Biochemist: A glutamate on one of the target's helices sits against the backbone of the nanobody's CDR3. The target is an NAD(P)H dehydrogenase (quinone) from Alphaproteobacteria.

Target: MNVLLIFAHPEPQSFTGALLDRAKAVLEADGHNYEVSDLYGEKFDPVADRRDFKTVADPDYFSFQTEQALAEEQDGFAEDIRREQARVTRAELIVFLFPLWWGGPPAIVKGWFDRVMSYGFGYVDGARYDRGLFRGRFAMTCIPTGGTPERFSKGSTYGPIETVLWPFQHCAIRYTGLTLLDDFIAYATPRVDQVQREVYLEQWATHLRAGLAQAEAELQPIEIRRGAISTRPLQFEPQAVIE

Starting nanobody: QVQLQESGGGLVQAGGSLRLSCAASGNFSRLFEMGWYRQAPGKERELVASIIRYGVADYADSVKGRFTISRDNAKNTVYLQMNSLKPEDTAVYYCAAMTLLKALLNGMNLAKADYWGQGTQVTVSS

Predicted complex (target, then binder):
């Protein structure tokens, strides 16, 4: 499979970084192709504004969706956005690796969604969720957190983990049509010893392999949507469909 | 700057099948949503099916399960496979298309498309 790893941590030696390294090892051992978007390491700009575009639909009034629509039509996105869109287009599975900060992903992950999953590429009106533009492709989240499982129980400090993750997992990821595979959550990571850290890494490897197996079994042939996309090699150009 | 050319219409007996094609020429890379309308004598034009660049399709209730819209983006061509045809399907079938910017501004309403074909006649005899 072709996998895109979206990595969001400023410290490569963090536990999030260790989860990334284990994901790479699994993918290499099992003969998968992958790319890494190291958001912090690549200094990805999280701020959506006119710098996103080489094209201009309206120079006097900035309508973000309108500018995105024109950029999609005319290949008018800034190079960093075009690069990430190419990575997304090649991907059959997108794995997001990030710590839980302030009840969500780090801001740079949200900014990646804002700028990369643009109107006409990531979503359009009338095509959401099970009708979304990325249906038949997959996502997974891999999330270390400082909180214990008990703090994420109903009626406890943070509430249910699924509620905390809802805005990103449901309102962003699933909205695009990506099938979200079971998440991996590593609880209390600053508080566990090295033995438990190694257990988490092995559990993550097993979890990722299970997700890859599910995605391979359920991957929709590009032929159903053949007007658009070849998985190899992609340049943002649609591939022919022969009927 | 975009021209749409329909083909594949004709006469067929009830229960039969036809395949319509609509080829776009000109700035075809800018076409996002394409689809088919039909108009029977004395009736208003109605949506039959539409499809966007990424293959998301919509159908009129009257044709669901019988008609399939598909798209070849490399050839900028949309197809309508019409199976289990009924006399009520007799109409002139028109191809329509619009760009992504127009789709945004019109809320994906293909009735407001800027590009229309000349139409192709489909006649279903009982």
């Amino acid at each position: 499979m072709n996998v895109l790893l979206i990595f969001a941590h400023p410290e490569p030696q963090s536990f999030t970084g260790a989860l990334l390294d284990r994901a790479k090892a699994v993918l290499e051992a099992d003969g998968h192709n992958y790319e890494v978007s190291d958001l912090y390491g690549e200094k990805f700009d999280p701020v959506a504004d006119r710098r996103d575009f080489k094209t201009v639909a309206d120079p006097d009034y900035f309508s973000f969706q309108t500018e995105q629509a024109l950029a999609e039509e005319q290949d008018g996105f800034a190079e960093d956005i075009r690069r990430e869109q190419a990575r997304v287009t090649r991907a059959e599975l997108i794995v997001f690796l990030f710590p839980l900060w302030w009840g969500g992903p780090p801001a740079i992950v949200k900014g990646w969604f804002d700028r990369v999953m643009s109107y006409g590429f990531g979503y359009v009106d009338g095509a959401r969720y099970d009708r979304g533009l990325f249906r038949g492709r997959f996502a997974m989240t891999c999330i270390p957190t400082g909180g214990t499982p008990e703090r994420f129980s109903k009626g406890s400090t943070y509430g249910p983990i699924e509620t905390v993750l809802w805005p990103f997992q449901h309102c962003a990821i699933r909205y695009t049509g990506l099938t979200l595979l079971d998440d991996f959550i590593a609880y209390a990571t600053p508080r566990v010893d090295q033995v438990q850290r190694e257990v988490y890494l092995e559990q993550w490897a097993t979890h990722l392999r299970a997700g890859l197996a599910q995605a391979e079994a359920e991957l929709q042939p590009i032929e159903i949507r053949r007007g658009a996309i070849s998985t190899r090699p992609l340049q943002f150009e649609p591939q022919a469909v022969i009927e | 700057q975009v021209q749409l050319q329909e083909s594949g219409g004709g006469l067929v007996q009830a229960g039969g099948s036809l395949r319509l094609s609509c080829a776009a020429s000109g700035n075809f890379s800018r076409l996002f949503e394409m689809g088919w309308y039909r108009q029977a004598p004395g009736k208003e034009r109605e949506l039959v099916a539409s499809i966007i660049r990424y293959g998301v399709a919509d159908y009129a209730d009257s044709v669901k399960g019988r008609f399939t819209i598909s798209r070849d983006n490399a050839k900028n061509t949309v197809y309508l496979q019409m199976n289990s045809l009924k006399p009520e399907d007799t109409a002139v079938y028109y191809c329509a298309a619009m760009t992504l910017l127009k789709a945004l501004l019109n809320g994906m309403n293909l009735a407001k498309a800027d590009y229309w074909g000349q139409g192709t006649q489909v006649t279903v005899s009982s």

Structural biologist: That is E73, numbering each chain sequentially rather than by an antibody scheme. The site spans its helix and nearby loops carrying Y119, V124, R131 and L133. All structures and outcomes here are computed, and none has been measured.

Biochemist: Should I expect R30Y+Y54V+L101D+L104I in the binder to boost binding?

Structural biologist: No, a steep decline is predicted. Originally, R30 meets target Q74, Y54 hydrogen-bonds to the G120 backbone, L101 rests against T66 and A69, and L104 against Q65, T66 and Y119. The variant has no reliable pose. Aspartate near the acidic E73 may be unfavorable, but no mutation can be singled out.

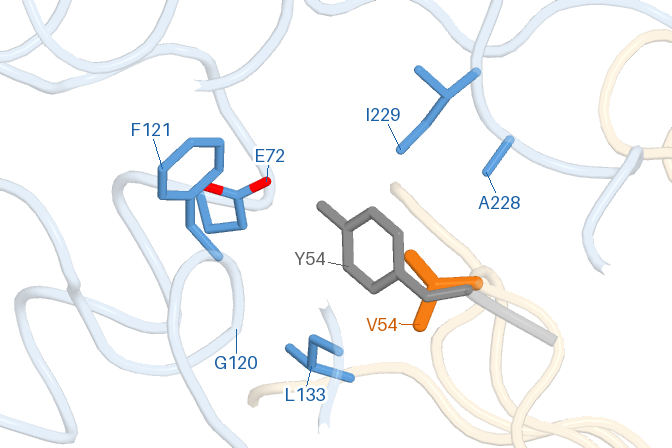
Y54V, overlaid on the earlier pose near target G120, L133 and A228, with the old side chain gray, the new one orange and target residues blue. In every panel, a dashed line is a polar contact in that particular model; the text goes by what most predictions agree on, which may be fewer bonds.

Biochemist: Would Y54R alone disrupt binding?

Structural biologist: No, predicted binding is about the same. Tyrosine contacts target G120, L133 and A228, whereas arginine, in a different pose, hydrogen-bonds to the F121 and L133 backbones and leans on F121 and F134. The new contacts may simply offset the old. Tyrosine stays.

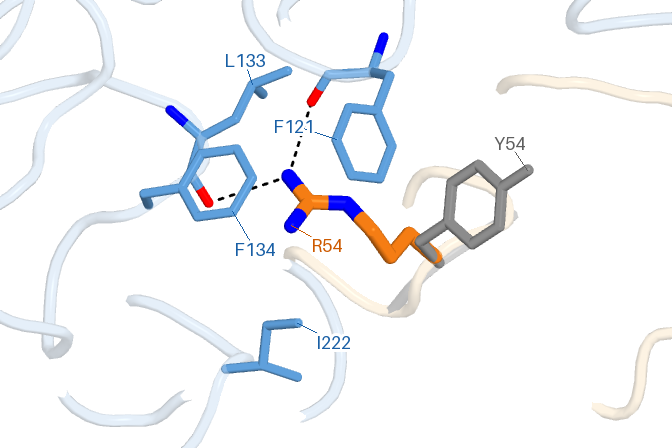
Y54R near target F121, L133 and F134, with the old binder overlaid on the new pose.

Biochemist: Rate Y54F as positive, negative or null for affinity.

Structural biologist: Null, by prediction. Without the hydroxyl, the bond to target G120 disappears, but the ring shifts and lies against L133, G227 and A228. That suggests the bond is dispensable. The starting design remains the best so far.

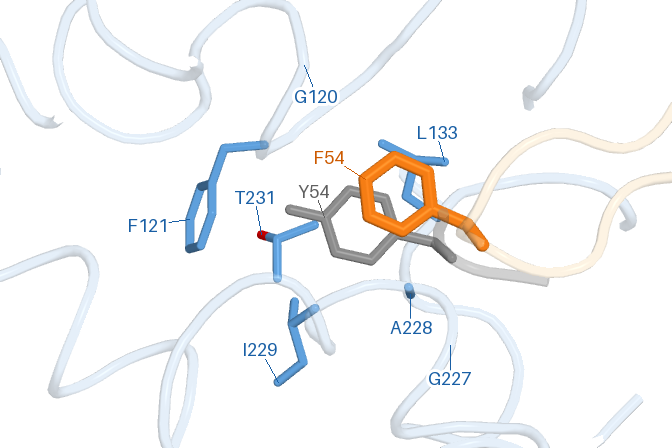
Y54F beside target G120, L133, G227 and A228.

Biochemist: True or false: the L100V variant would outperform the best design so far.

Structural biologist: False, it is expected to underperform. In CDR3, L100 nestles among target A69, E72, E73, Y119 and G120, with its backbone bonded to E73. Valine yields no dependable pose. Being shorter and branched near the backbone, it probably cannot fill that space.

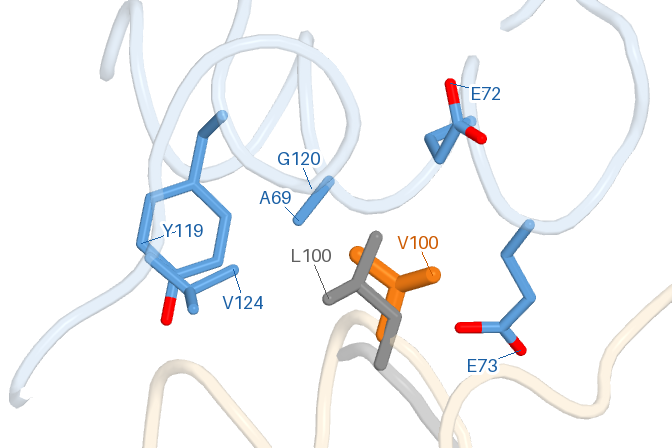
L100V among target A69, E72, E73, Y119 and G120.

Biochemist: What's Y54H likely to do to binding?

Structural biologist: Enhance it, the model says. The pose shifts, and histidine keeps the contact with target L133 while trading G120 and A228 for I224, including a hydrogen bond to its backbone. A compact polar ring may suit these loop backbones. This becomes the best design so far.

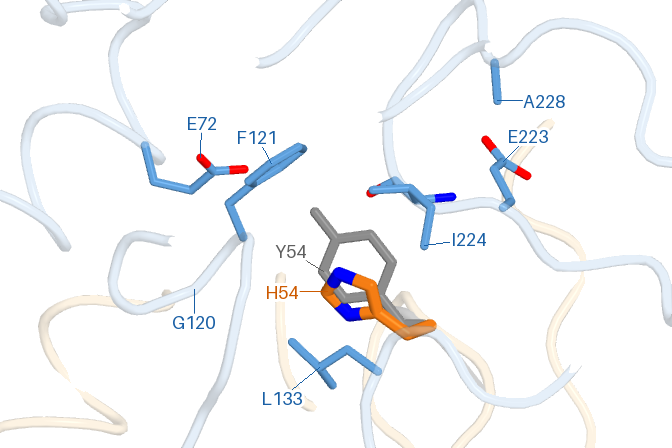
Y54H near target G120, L133, I224 and A228.

Biochemist: Should I expect F32W+L104W to boost binding on that background?

Structural biologist: No, expect a large decline. F32 in CDR1 had rested on target V124, and L104 on Q65, T66 and Y119, but now no trustworthy pose emerges. Tryptophan may be too bulky at either position or both.

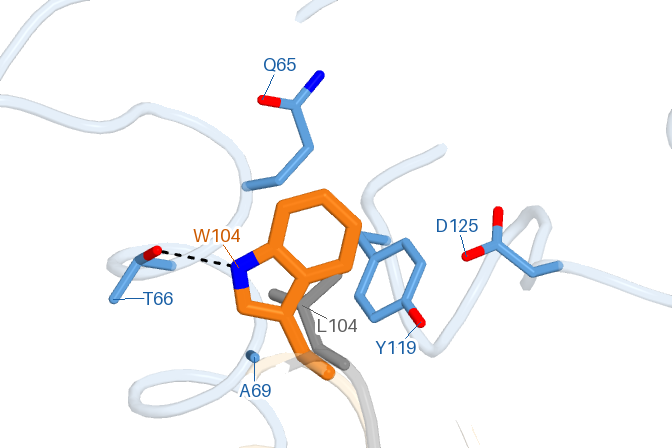
L104W near target Q65, T66 and Y119.

Biochemist: Would F32Y+H54Y+D58T+L101F disrupt binding?

Structural biologist: Yes, predicted binding is severely disrupted. The variant undoes the histidine gain, removes the charge behind D58's salt bridge to target R131, and alters the side chains meeting V124 and T66. With the pose uncertain, the blame cannot be divided.

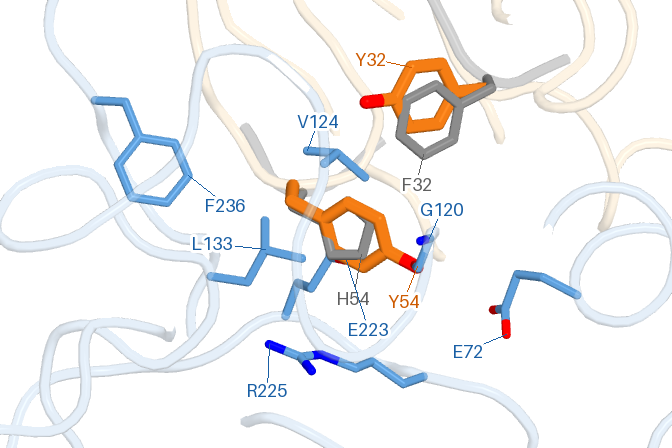
H54Y and F32Y near target G120, V124, L133 and E223.

Biochemist: Rate R30K for affinity.

Structural biologist: Null, going by the prediction. Both side chains are positive and only graze target E73 and Q74. A backbone hydrogen bond from binder A57 to target R131 is lost, without evident cost. The Y54H design remains the best so far.

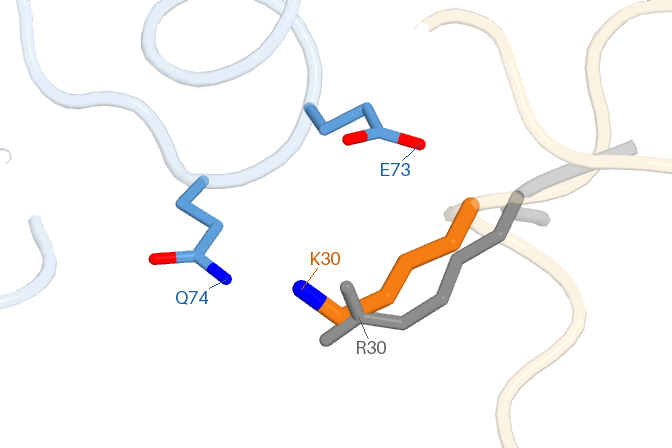
R30K beside target E73 and Q74.

Biochemist: True or false: F32I would outperform it.

Structural biologist: False, it is predicted to fall far short. Isoleucine still touches target V124, but the pose moves. Binder R53 and L104 gain hydrogen bonds to target G120 and Y119, while V56 loses A127 and A57 loses R131. Those trades don't readily explain so large a drop; perhaps the flat ring helps seat the binder.

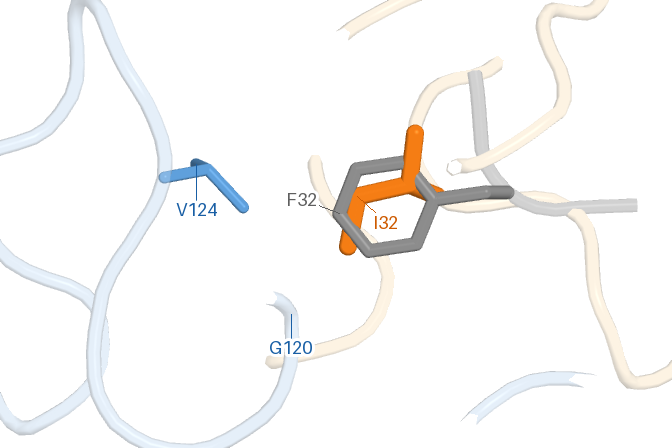
F32I beside target G120 and V124.

Biochemist: What's L101H+L104P likely to do?

Structural biologist: Greatly diminish binding, as modelled. L101 had touched target T66 and bonded through its backbone to E73, with L104 against Q65, T66 and Y119. No convincing pose remains. Proline could distort CDR3, and histidine makes a greasy contact polar, but their effects aren't separable.

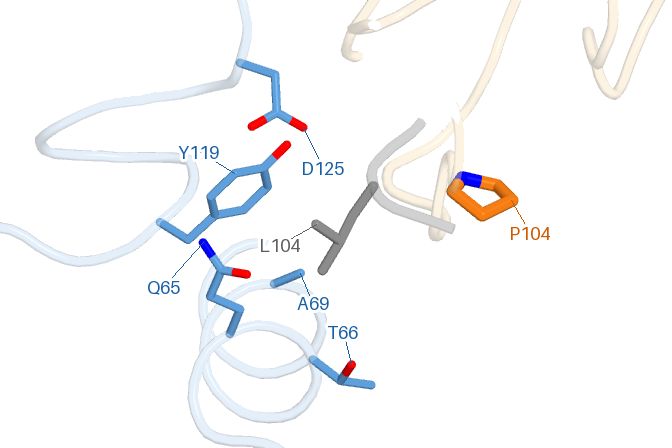
L104P, overlaid on the earlier pose near target Q65, T66 and Y119.

Biochemist: Should I expect R30G+R53P+M98Q+L104A to boost binding?

Structural biologist: Yes, a boost is predicted. Binder R30 and R53 only brushed the target beforehand; G30 still skims E73, while P53, like either residue at 98, has no lasting contact. A104 keeps target Y119 but gives up Q65 and T66, and in the shifted pose binder L105 takes over T66. Smaller side chains may let the loops settle, though no mutation earns individual credit. All four carry forward in the best design so far.

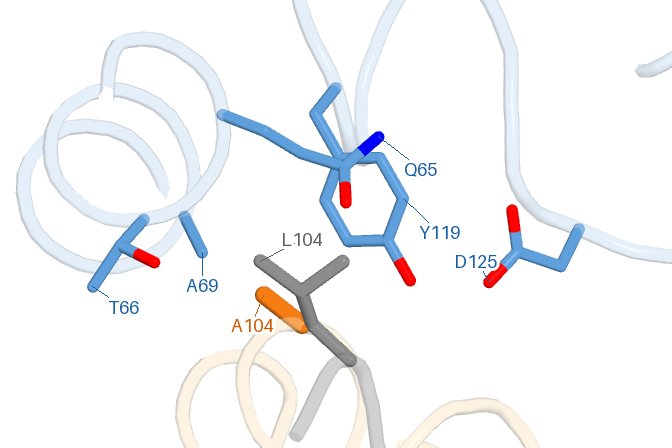
L104A near target Q65, T66 and Y119.

Biochemist: Would F28I+F32Y+H54D+A104L disrupt binding?

Structural biologist: Yes, heavily, in the prediction. Position 28 makes no steady contact either way. Y32 still meets target V124, D54 keeps histidine's contacts with L133 and R135, and L104 regains Q65. However, the pose shifts, and binder A57 and L105 lose target R131 and T66. Those losses may matter, but the contacts identify no culprit.

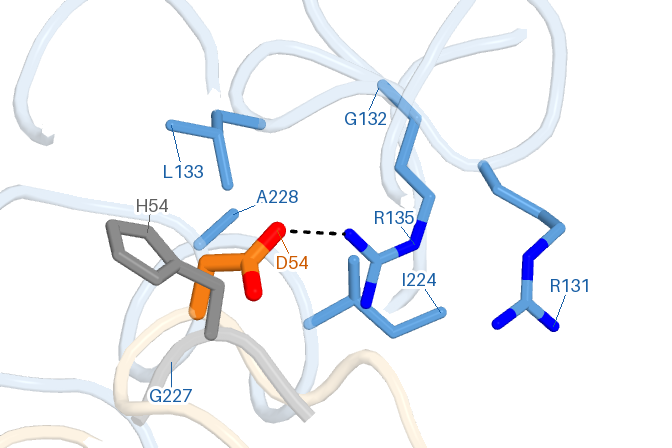
H54D near target R131, G132, L133 and R135.

Biochemist: Rate E33N+I52F for affinity.

Structural biologist: Positive, according to the model. In CDR2, I52 only skirted target V124, A127 and L133, whereas F52 lies against G126 and A127. Glycine and alanine plausibly leave room for a ring to approach the backbone. As the pose adjusts, binder H54 bonds to the target's R131 and G132 backbones and A104 reaches Q65, although V56 loses A127 and A57 loses R131. Residue 33 has no steady contact, yet removing its charge could contribute. Both mutations join the best design so far.

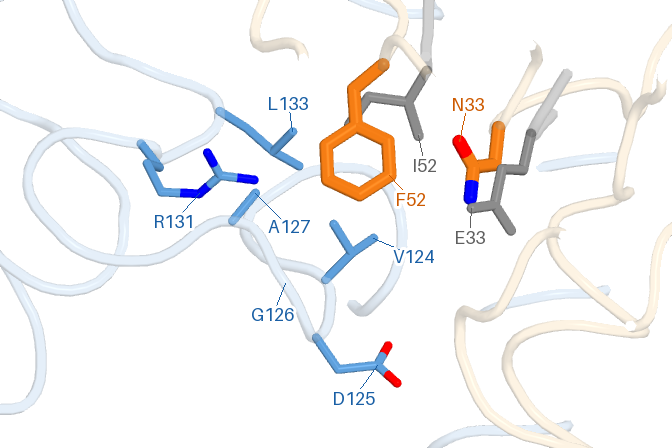
I52F and E33N near target V124, G126, A127 and R131.

Biochemist: True or false: F52S would outperform that design.

Structural biologist: False, it is expected to do far worse. Small, polar serine cannot cover target G126 and A127 as the ring does, and the pose becomes unreliable. This supports a need for nonpolar bulk here.

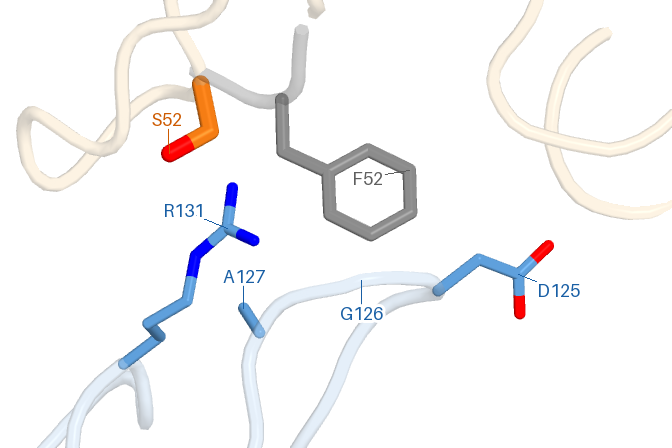
F52S beside target G126 and A127.

Biochemist: What's F32E likely to do?

Structural biologist: Sharply diminish predicted binding. F32 sits against target V124 and R225, while glutamate holds neither, despite the arginine's opposite charge. New contacts from binder S29 to target E73 and binder F52 to V124 don't compensate. This spot seems to prefer a nonpolar ring.

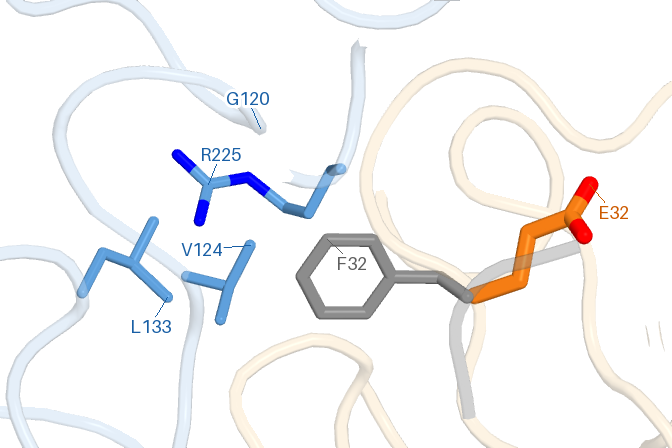
F32E near target V124 and R225.

Biochemist: Which design comes out best overall?

Structural biologist: The one carrying R30G+E33N+I52F+R53P+Y54H+M98Q+L104A. It is predicted to bind far better than the start, with moderate confidence in its interface.

Final nanobody: QVQLQESGGGLVQAGGSLRLSCAASGNFSGLFNMGWYRQAPGKERELVASIFPHGVADYADSVKGRFTISRDNAKNTVYLQMNSLKPEDTAVYYCAAQTLLKAALNGMNLAKADYWGQGTQVTVSS

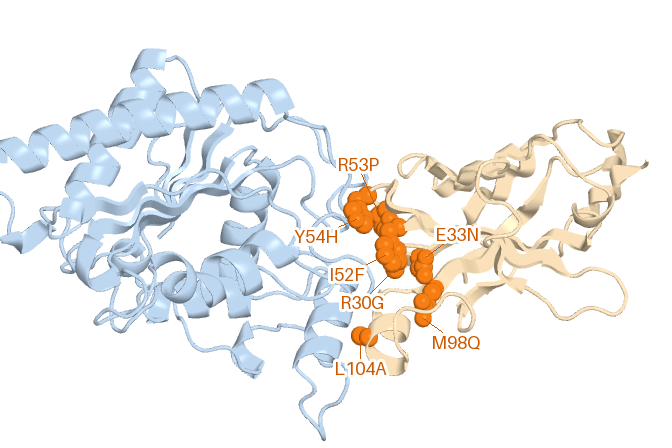
The final complex, with the target pale blue, the binder pale orange and side chains that differ from the start as orange spheres.

Biochemist: So what does this target want from a binder?

Structural biologist: The predictions favor a largely nonpolar CDR3 along the target's helix. Binder L100 fills the space by A69 and Y119, and the backbones of L100 and L101 bond to target E73. Binder A104, L105 and M108 cover target Q65, T66 and D125 respectively, though alanine's advantage is never isolated.

Against the target's loops, they favor phenylalanine at binder 32, on V124 and R225, and at 52, on G126 and A127. At 54, histidine reaching backbone atoms near L133 does better than tyrosine, phenylalanine or arginine. Binder D58 retains its salt bridge to target R131, though its worth is not tested alone, and positions 30 and 53 can do without arginine.

They disfavor valine at 100, serine at 52, and isoleucine or glutamate at 32. Substitutions at 101, and tryptophan or proline at 104, also warrant caution, but that evidence comes only from combined mutations.